The target is 4-hydroxyphenylpyruvate dioxygenase from Alphaproteobacteria.

Target sequence: MMPVNAPLHHVGVIQPDEETALAMMATLGLSEAYRGYVPQFHALCIFTHAVSGSPVEFVIPDGGPLLKFNKGAGGLHHLAFEVPDLAAVAAAFEAQGLRMLEPEPVKGAGPFLCNFLTPAATRGVIVEYVQPLPADWKG

Starting antibody Fv, with VH and VL each numbered sequentially: VH: QVQLQQSGSEMARPGASVKLPCKASGDDLDNLIFHWVKQRHGHGPEWIGNIVPILNSVNYAEKFKNKVTLTVDRSSRTVYMHLSRLTSEDSAVYYCTRQNLPKKEHYWGQGTSLTVSS VL: DILMTQTPLSLPVSLGDQASISCRSSQNLSLDDGDAPLEWYLQRPGQSPKLLIYKVSKRFSGVPDRFSGSGSGTDFTLKISRVEAEDLGIYYCFQIFFMRGTFGGGTKLEIK

Modelled complex:
């Protein structure tokens, strides 16, 4: 049984370049809330505003395995769920014979830490967990 | 201090359903994992499934997935195992266990003896 | 579900003997560099099972150092260096790979 009852934090969409991502945002009536580069993933990430519900994150890779997602065409990539304690979630998965992809949590494009489950654990669905960080967090 | 409380004995008729409680004292439920284990007299233990509150997840062994439902009531701090369509094969001791990951603690309840008889 | 096969089914010993119990899984249990979600339990007569070893080789709190676990992949071993009377009972291996647990069939450690 998949552990999906955590709040949906965002949906990630890969785009091949920034121009394509901005065009898709314009088409969907979305506006940029913030952006950040995540060196661990070799990607520029642009988060959009959400009036209600969860934002869309546009992921624009410039290296690494994300360049090859969907044969380079990009598209819908991952679901991210919000958890209060990513280390505790990782430990709970490990106690049940699972590991997360990154050995340590990764600082995301915004005020959160993140990690991913392996796709095998979720039958090919890419699942991310994020732990929000306080506004005064210094990384 | 009692870490897990289970009922001592339960009796039921074939075809009925039962709901076996396992009440946890202490600790944050989000630090706990609960397992259920069946053991028939003269047999080894069988893993039924678990419930992982922080993940809001429930997992079942294939043999039990259509027989058992696990739930947690956070307000009463009680995990329940629901057994349906009882037969004499369901007569067994049912243990619940709790594992506290940060404290590296592992406890077994005393077990509930279920007797299913006509 | 992953099948766990234990050998021997019965292991007669004298007190002070070394004992060795084997557990084999139907699938590779490795998560990374040899780490695996494999546990060993002892059930004494009239009691619930008690955890001895987790993650193949790590002794649970309060477990004497005469107990040691080893193995990888599909083959795992529990050793008792000097059997004491309190060690008699039935030993079970348990795996929980990919959120699905299975107990082995058990090995009875008993006096000759």
């Amino acid at each position: 049984m998949m552990p999906v009852n955590a709040p949906l934090h965002h949906v990630g969409v890969i785009q091949p370049d920034e121009e394509t991502a901005l065009a898709m945002m314009a088409t969907l009536g979305l506006s940029e809330a913030y952006r950040g580069y995540v060196p661990q993933f070799h990607a520029l990430c642009i988060f959009t505003h959400a009036v209600s519900g969860s934002p869309v994150e546009f992921v624009i890779p410039d290296g690494g395995p994300l360049l090859k997602f969907n044969k380079g065409a990009g598209g819908l990539h991952h679901l991210a769920f919000e958890v209060p304690d990513l280390a505790a979630v990782a430990a709970a998965f490990e106690a049940q014979g699972l590991r997360m992809l990154e050995p340590e949590p990764v600082k995301g494009a915004g005020p959160f830490l993140c990690n991913f489950l392996t796709p095998a654990a979720t039958r090919g669905v890419i699942v991310e967990y994020v732990q929000p960080l306080p506004a005064d967090w210094k990384g | 201090q009692v870490q897990l409380q289970q009922s001592g004995s339960e009796m039921a008729r074939p075809g009925a359903s039962v709901k076996l409680p396992c009440k946890a004292s202490g600790d944050d439920l989000d630090n706990l994992i609960f397992h259920w284990v069946k053991q028939r007299h003269g047999h080894g233990p069988e893993w039924i499934g678990n419930i992982v509150p922080i993940l809001n997840s429930v997992n079942y062994a294939e043999k039990f997935k259509n027989k058992v439902t696990l739930t947690v009531d956070r307000s009463s701090r009680t995990v329940y195992m629901h057994l349906s369509r009882l037969t004499s094969e369901d007569s067994a001791v049912y243990y619940c266990t709790r594992q506290n990951l940060p404290k590296k603690e592992h406890y077994w309840g005393q077990g509930t003896s279920l007797t299913v008889s006509s | 579900d992953i099948l766990m096969t234990q050998t021997p089914l019965s292991l007669p010993v004298s007190l002070g003997d070394q004992a060795s119990i084997s557990c084999r899984s139907s699938q590779n249990l490795s998560l990374d560099d040899g780490d695996a979600p494999l546990e060993w339990y002892l059930q004494r007569p009239g009691q619930s099972p008690k955890l001895l070893i987790y993650k193949v080789s790590k002794r649970f709190s309060g477990v004497p150092d005469r107990f040691s676990g080893s193995g990888s992949g599909t083959d795992f071993t529990l050793k008792i260096s000097r059997v004491e009377a309190e060690d008699l009972g039935i030993y079970y291996c348990f795996q929980i790979f990919f959120m699905r647990g299975t107990f082995g069939g058990g090995t009875k450690l008993e006096i000759k």

All structures and binding changes here are computer predictions, not laboratory measurements.

Problem: VH Ile54, in CDR-H2, rests against Ala88 and Val89 on a target helix. What does phenylalanine do in its place?

Solution: The mutant ranks about the same, so the starting design remains the template, the best design so far. The ring reaches target Ala92 as well, but VH Leu55 loses that contact, so the two effects may cancel.

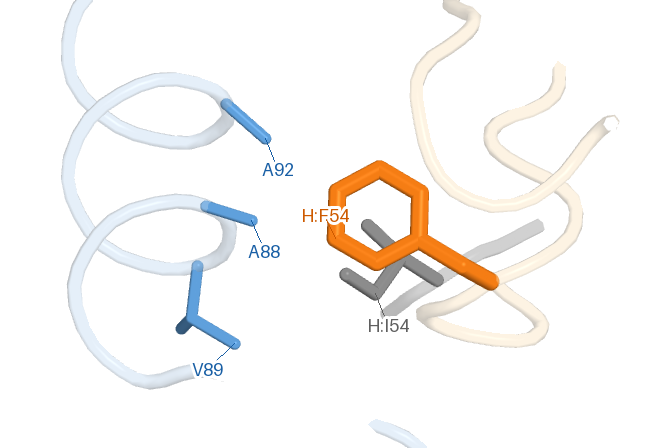
Phenylalanine in place of VH Ile54 near target Ala88, Val89 and Ala92, with the old side chain gray, the new one orange and target residues blue. In every panel, a dashed line is a polar contact in that particular model; the discussion ignores those that don't recur across predictions.

Problem: In CDR-L1, VL Leu31 lies against target Gly97 and Arg99. Can aspartate take its place?

Solution: Predicted affinity falls, and the template stays. The mutant cannot be placed confidently on the target. An acid near arginine sounds appealing, but losing the nonpolar contact may cost more than the charge offers.

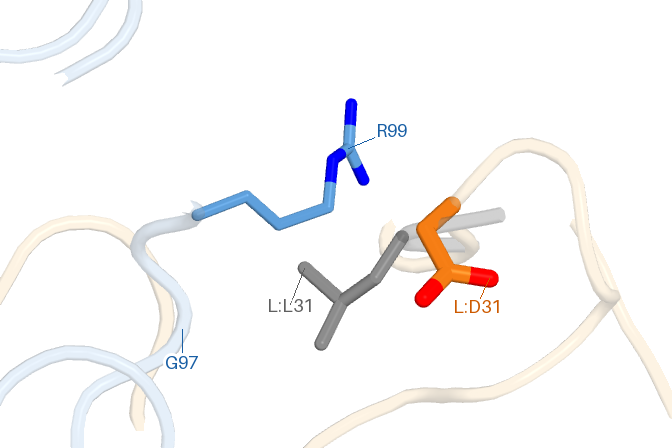
Aspartate in place of VL Leu31, with target Gly97 and Arg99.

Problem: VH Leu55 touches target Val89, Ala92 and Phe93, while VL Asp35 pairs with target Arg99 and sits near the like-charged Glu94. What follows from tryptophan in place of Leu55 and glutamate in place of Asp35?

Solution: This mutant ranks far worse and is dropped. No reliable binding arrangement emerges. Both side chains grow, which could disturb the fit, but neither can be singled out.

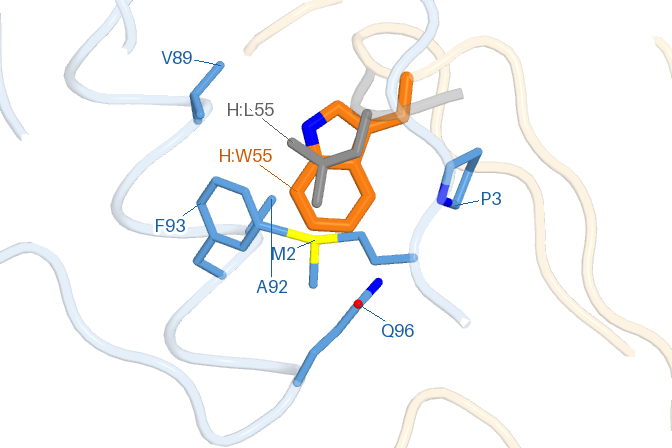
Tryptophan in place of VH Leu55, with target residues including Val89, Ala92 and Phe93.

Problem: VH Asn31, in CDR-H1, makes no consistent target contact, and VL Phe97, in CDR-L3, only grazes target Gln96 and Gly97. What if both become tyrosine?

Solution: The result is a better predicted binder and becomes the template. VH Tyr31 hydrogen-bonds to target Asp85 and lies against Ala88, suiting a spot that is part polar and part nonpolar. VL Tyr97 stays peripheral. The contacts point toward Tyr31, though the mutations are not tested separately.

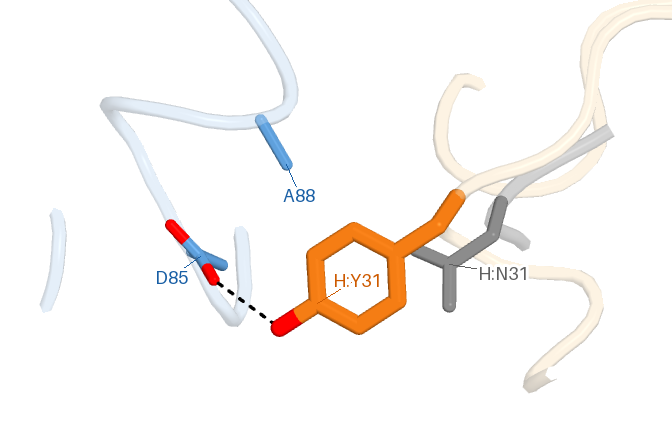
Tyrosine in place of VH Asn31, with target Asp85 and Ala88.

Problem: Beside that peripheral Tyr97, VL Phe98 makes backbone hydrogen bonds with target Gln96 and Gly97 and touches Leu98, Ala120 and Ala121. How do threonine in place of Tyr97 and isoleucine in place of Phe98 fare?

Solution: They rank worse, leaving the template unchanged. The modelled placement is too uncertain to read contacts from. Two beta-branched residues might strain the loop, or the ring at VL 98 might be missed.

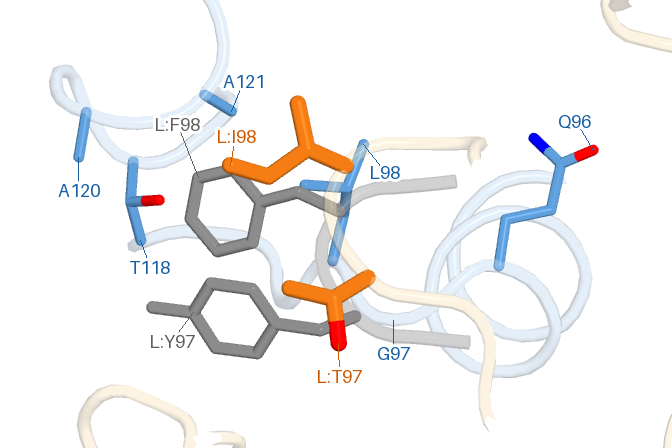
Threonine in place of VL Tyr97 and isoleucine in place of VL Phe98, with target Gln96, Gly97, Leu98, Thr118, Ala120 and Ala121.

Problem: In the template, VL Asp32 just brushes target Thr118, and VL Tyr97 skims Gln96 and Gly97. What does histidine at both positions do?

Solution: Predicted affinity holds steady, and neither mutation is kept. His32 settles against target Arg99 and Thr118, while His97 remains marginal. The added contact may simply be worth little.

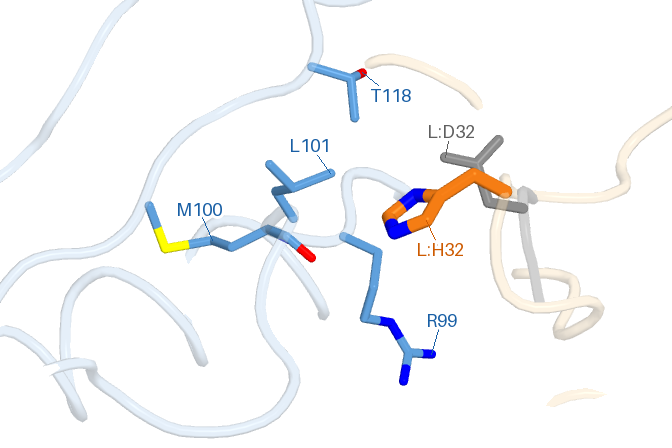
Histidine in place of VL Asp32, with target Arg99, Met100, Leu101 and Thr118.

Problem: VH Pro102, in CDR-H3, has no lasting contact with the target. What about lysine in its place?

Solution: Predicted affinity rises, and this mutant is the new template. Lys102 forms a salt bridge with target Asp85, which VH Tyr31 now also leans on, although VH Leu101 loses touch with Ala95. The charge pairing probably explains the gain.

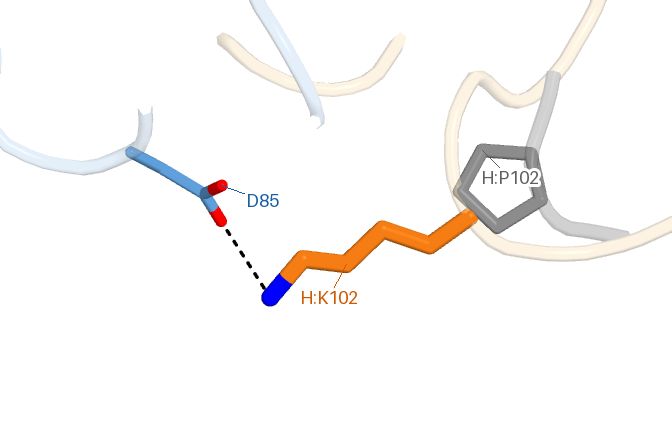
Lysine in place of VH Pro102, with target Asp85.

Problem: VH Leu101 covers target Ala88, Ala91 and Ala92. VL Phe98 has its two backbone bonds and touches target Ala120. What happens with asparagine in place of Leu101 and tyrosine in place of Phe98?

Solution: The pair makes a poorer predicted binder and is set aside. Tyr98 keeps the backbone bonds and adds target Ala121, but Asn101 touches only Ala91. A polar amide plausibly suits these alanines less well than leucine, though either mutation could be responsible.

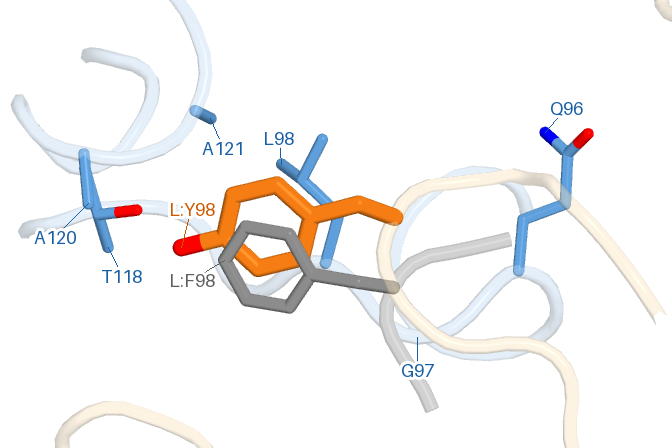
Tyrosine in place of VL Phe98, with target Gln96, Gly97, Leu98, Thr118, Ala120 and Ala121.

Problem: VL Ile96, in CDR-L3, sits against target Gln96 and bonds backbone to backbone with Gly97. How does phenylalanine compare?

Solution: The ranking hardly moves, so the template stands. Phe96 touches target Ala95 and Gln96, but the Gly97 bond goes, as do the bonds from VH Asn59 and VL Phe98 to Gln96. Extra nonpolar contact may offset those losses.

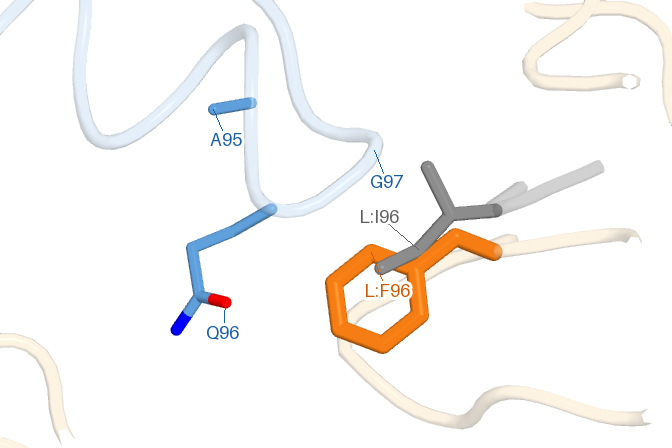
Phenylalanine in place of VL Ile96, with target Ala95, Gln96 and Gly97.

Problem: VH Asn50 hydrogen-bonds to target Gln96, and VH Leu55 covers Val89, Ala92 and Phe93. What comes of glutamine in place of Asn50 and aspartate in place of Leu55?

Solution: Predicted affinity falls sharply, and both are discarded. No trustworthy complex is modelled. Burying a charge against a hydrophobic patch is a likely cost, and the longer amide could also misplace the hydrogen bond.

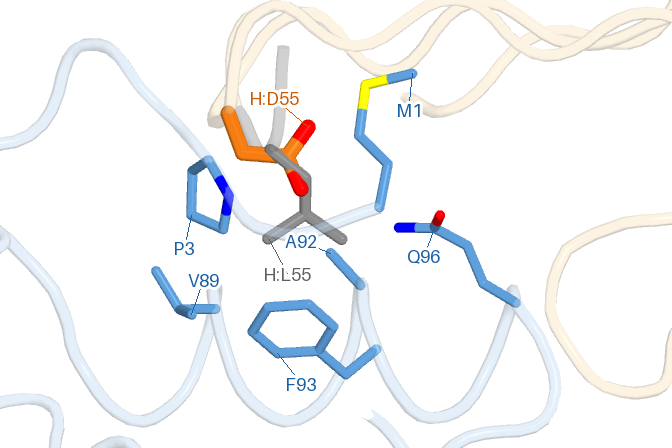
Aspartate in place of VH Leu55, with target residues including Val89, Ala92 and Phe93.

Problem: VH Tyr31 engages target Asp85 and Ala88, while VL Tyr97 hardly meets Gln96 and Gly97. How do arginine in place of Tyr31 and aspartate in place of Tyr97 perform?

Solution: The mutant ranks worse and is not kept. Arg31 finds no stable partner despite the nearby acid, Asp97 stays peripheral, and VL Lys55 loses its salt bridge to target Glu94. Losing the Tyr31 contacts may matter, but the new charge in VL could contribute too.

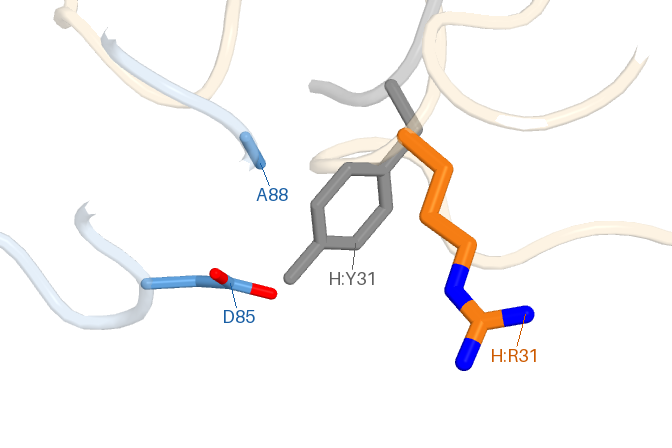
Arginine in place of VH Tyr31, with target Asp85 and Ala88.

Problem: VL Ile96 still contacts target Gln96 and the Gly97 backbone. What does threonine do there?

Solution: It gives a poorer predicted binder, so isoleucine stays. Thr96 keeps both contacts and adds a hydrogen bond to the target Ala95 backbone, while VH Asn59 loses its bond to Gln96 and VL Phe98 its bond to Gly97. Since phenylalanine is tolerated, this position seems to favor nonpolar bulk.

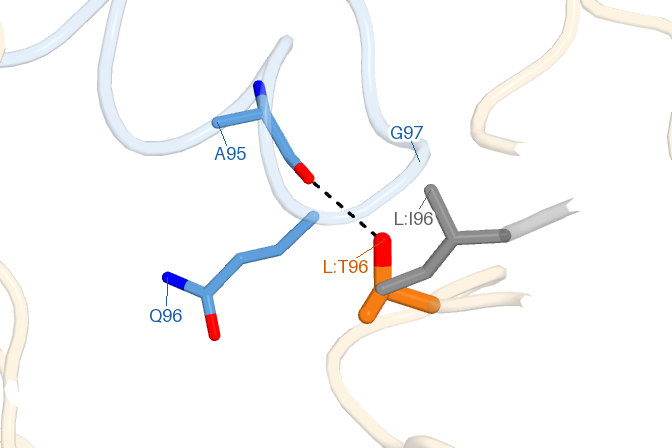
Threonine in place of VL Ile96, with target Ala95, Gln96 and Gly97.

Problem: VL Pro37, in CDR-L1, rests on target Gly97, and VH Leu55 on Val89, Ala92 and Phe93. What about glutamate in place of Pro37 with tryptophan in place of Leu55?

Solution: Predicted affinity falls, and the template is retained. Trp55 keeps all three contacts, so the ring can apparently be accommodated. Glu37 presses against target Glu94, and VL Asp33 and Asp35 lose their salt bridges to target Arg99. Repulsion is a plausible cause, though tryptophan is not cleared.

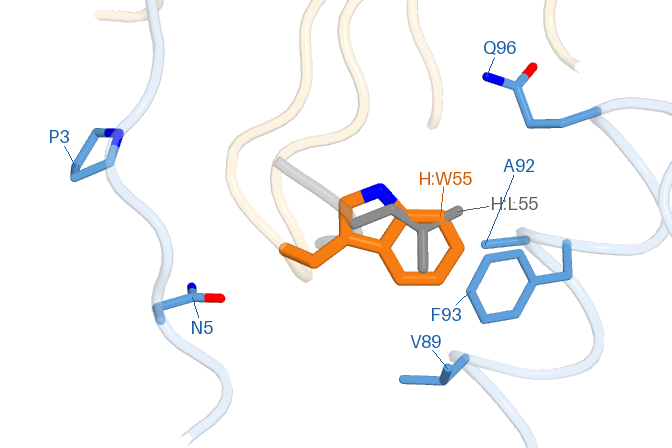
Tryptophan in place of VH Leu55, with target residues including Val89, Ala92 and Phe93.

Problem: VL Gly34, in CDR-L1, makes no regular contact. VL Met99, in CDR-L3, touches target Gln96 and Leu98 and bonds to the Gln96 backbone. What do leucine in place of Gly34 and arginine in place of Met99 bring?

Solution: This mutant ranks better and takes over as the template. Leu34 lies against target Arg99, which loses its salt bridges to VL Asp33 and Asp35. VL Arg99 keeps the Gln96 contacts but leaves Leu98, and VH Val52 now meets Gln96. Leucine may suit the target arginine's hydrocarbon stem, but the credit cannot be divided.

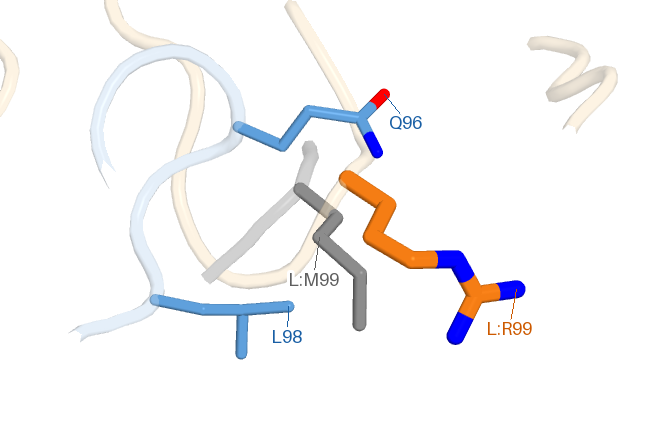
Arginine in place of VL Met99, with target Gln96 and Leu98.

Problem: VH Leu101 now touches target Ala91 and Ala92. What happens with tyrosine in its place?

Solution: The mutant is a much poorer predicted binder, and leucine stays. Tyr101 reaches target Ala88 and Ala95 too, yet VL Phe98 loses both backbone bonds. The larger ring may shift the antibody enough to loosen CDR-L3.

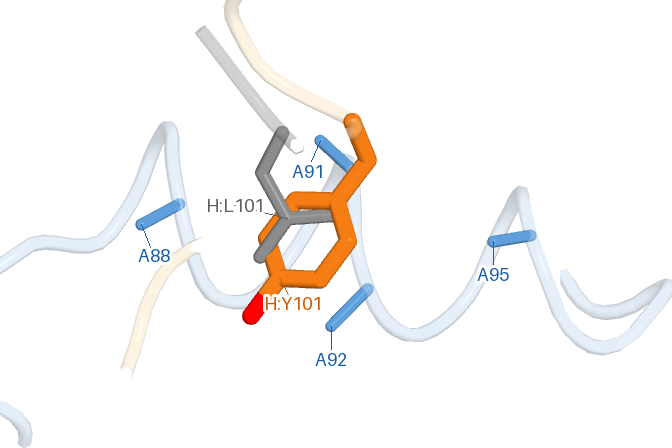
Tyrosine in place of VH Leu101, with target Ala88, Ala91, Ala92 and Ala95.

The best design overall carries VH Tyr31 and Lys102 with VL Leu34, Tyr97 and Arg99. It ranks far better than the start, and its predicted interface is moderately confident.

Final sequence: VH: QVQLQQSGSEMARPGASVKLPCKASGDDLDYLIFHWVKQRHGHGPEWIGNIVPILNSVNYAEKFKNKVTLTVDRSSRTVYMHLSRLTSEDSAVYYCTRQNLKKKEHYWGQGTSLTVSS VL: DILMTQTPLSLPVSLGDQASISCRSSQNLSLDDLDAPLEWYLQRPGQSPKLLIYKVSKRFSGVPDRFSGSGSGTDFTLKISRVEAEDLGIYYCFQIYFRRGTFGGGTKLEIK

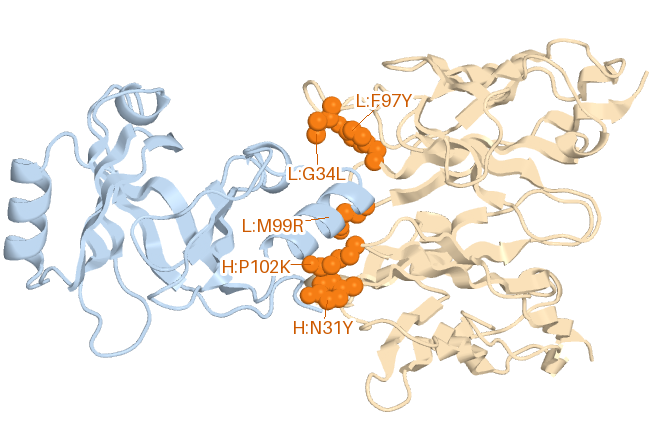
The final complex, with the target pale blue, the binder pale orange and side chains that differ from the start as orange spheres.

The predictions favor aliphatic cover for the target helix from Ala88 to Phe93, supplied by VH Ile54, Leu55 and Leu101. Target Asp85 suits a lysine at VH 102, with tyrosine alongside at VH 31, and Glu94 pairs with VL Lys55. At target Gln96 and Gly97, the favored design keeps the VH Asn50 hydrogen bond and the backbone bonds from VL 96, 98 and 99, with a bulky nonpolar residue at VL 96 and a ring at VL 98. Near target Gly97 and Arg99, it uses leucines at VL 31 and 34, with VL Asp32 providing a salt bridge.

The predictions disfavor aspartate at VL 31, threonine at VL 96 and tyrosine at VH 101. Paired mutations also caution, less firmly, against polar residues on the helix's nonpolar face and an acid beside target Glu94.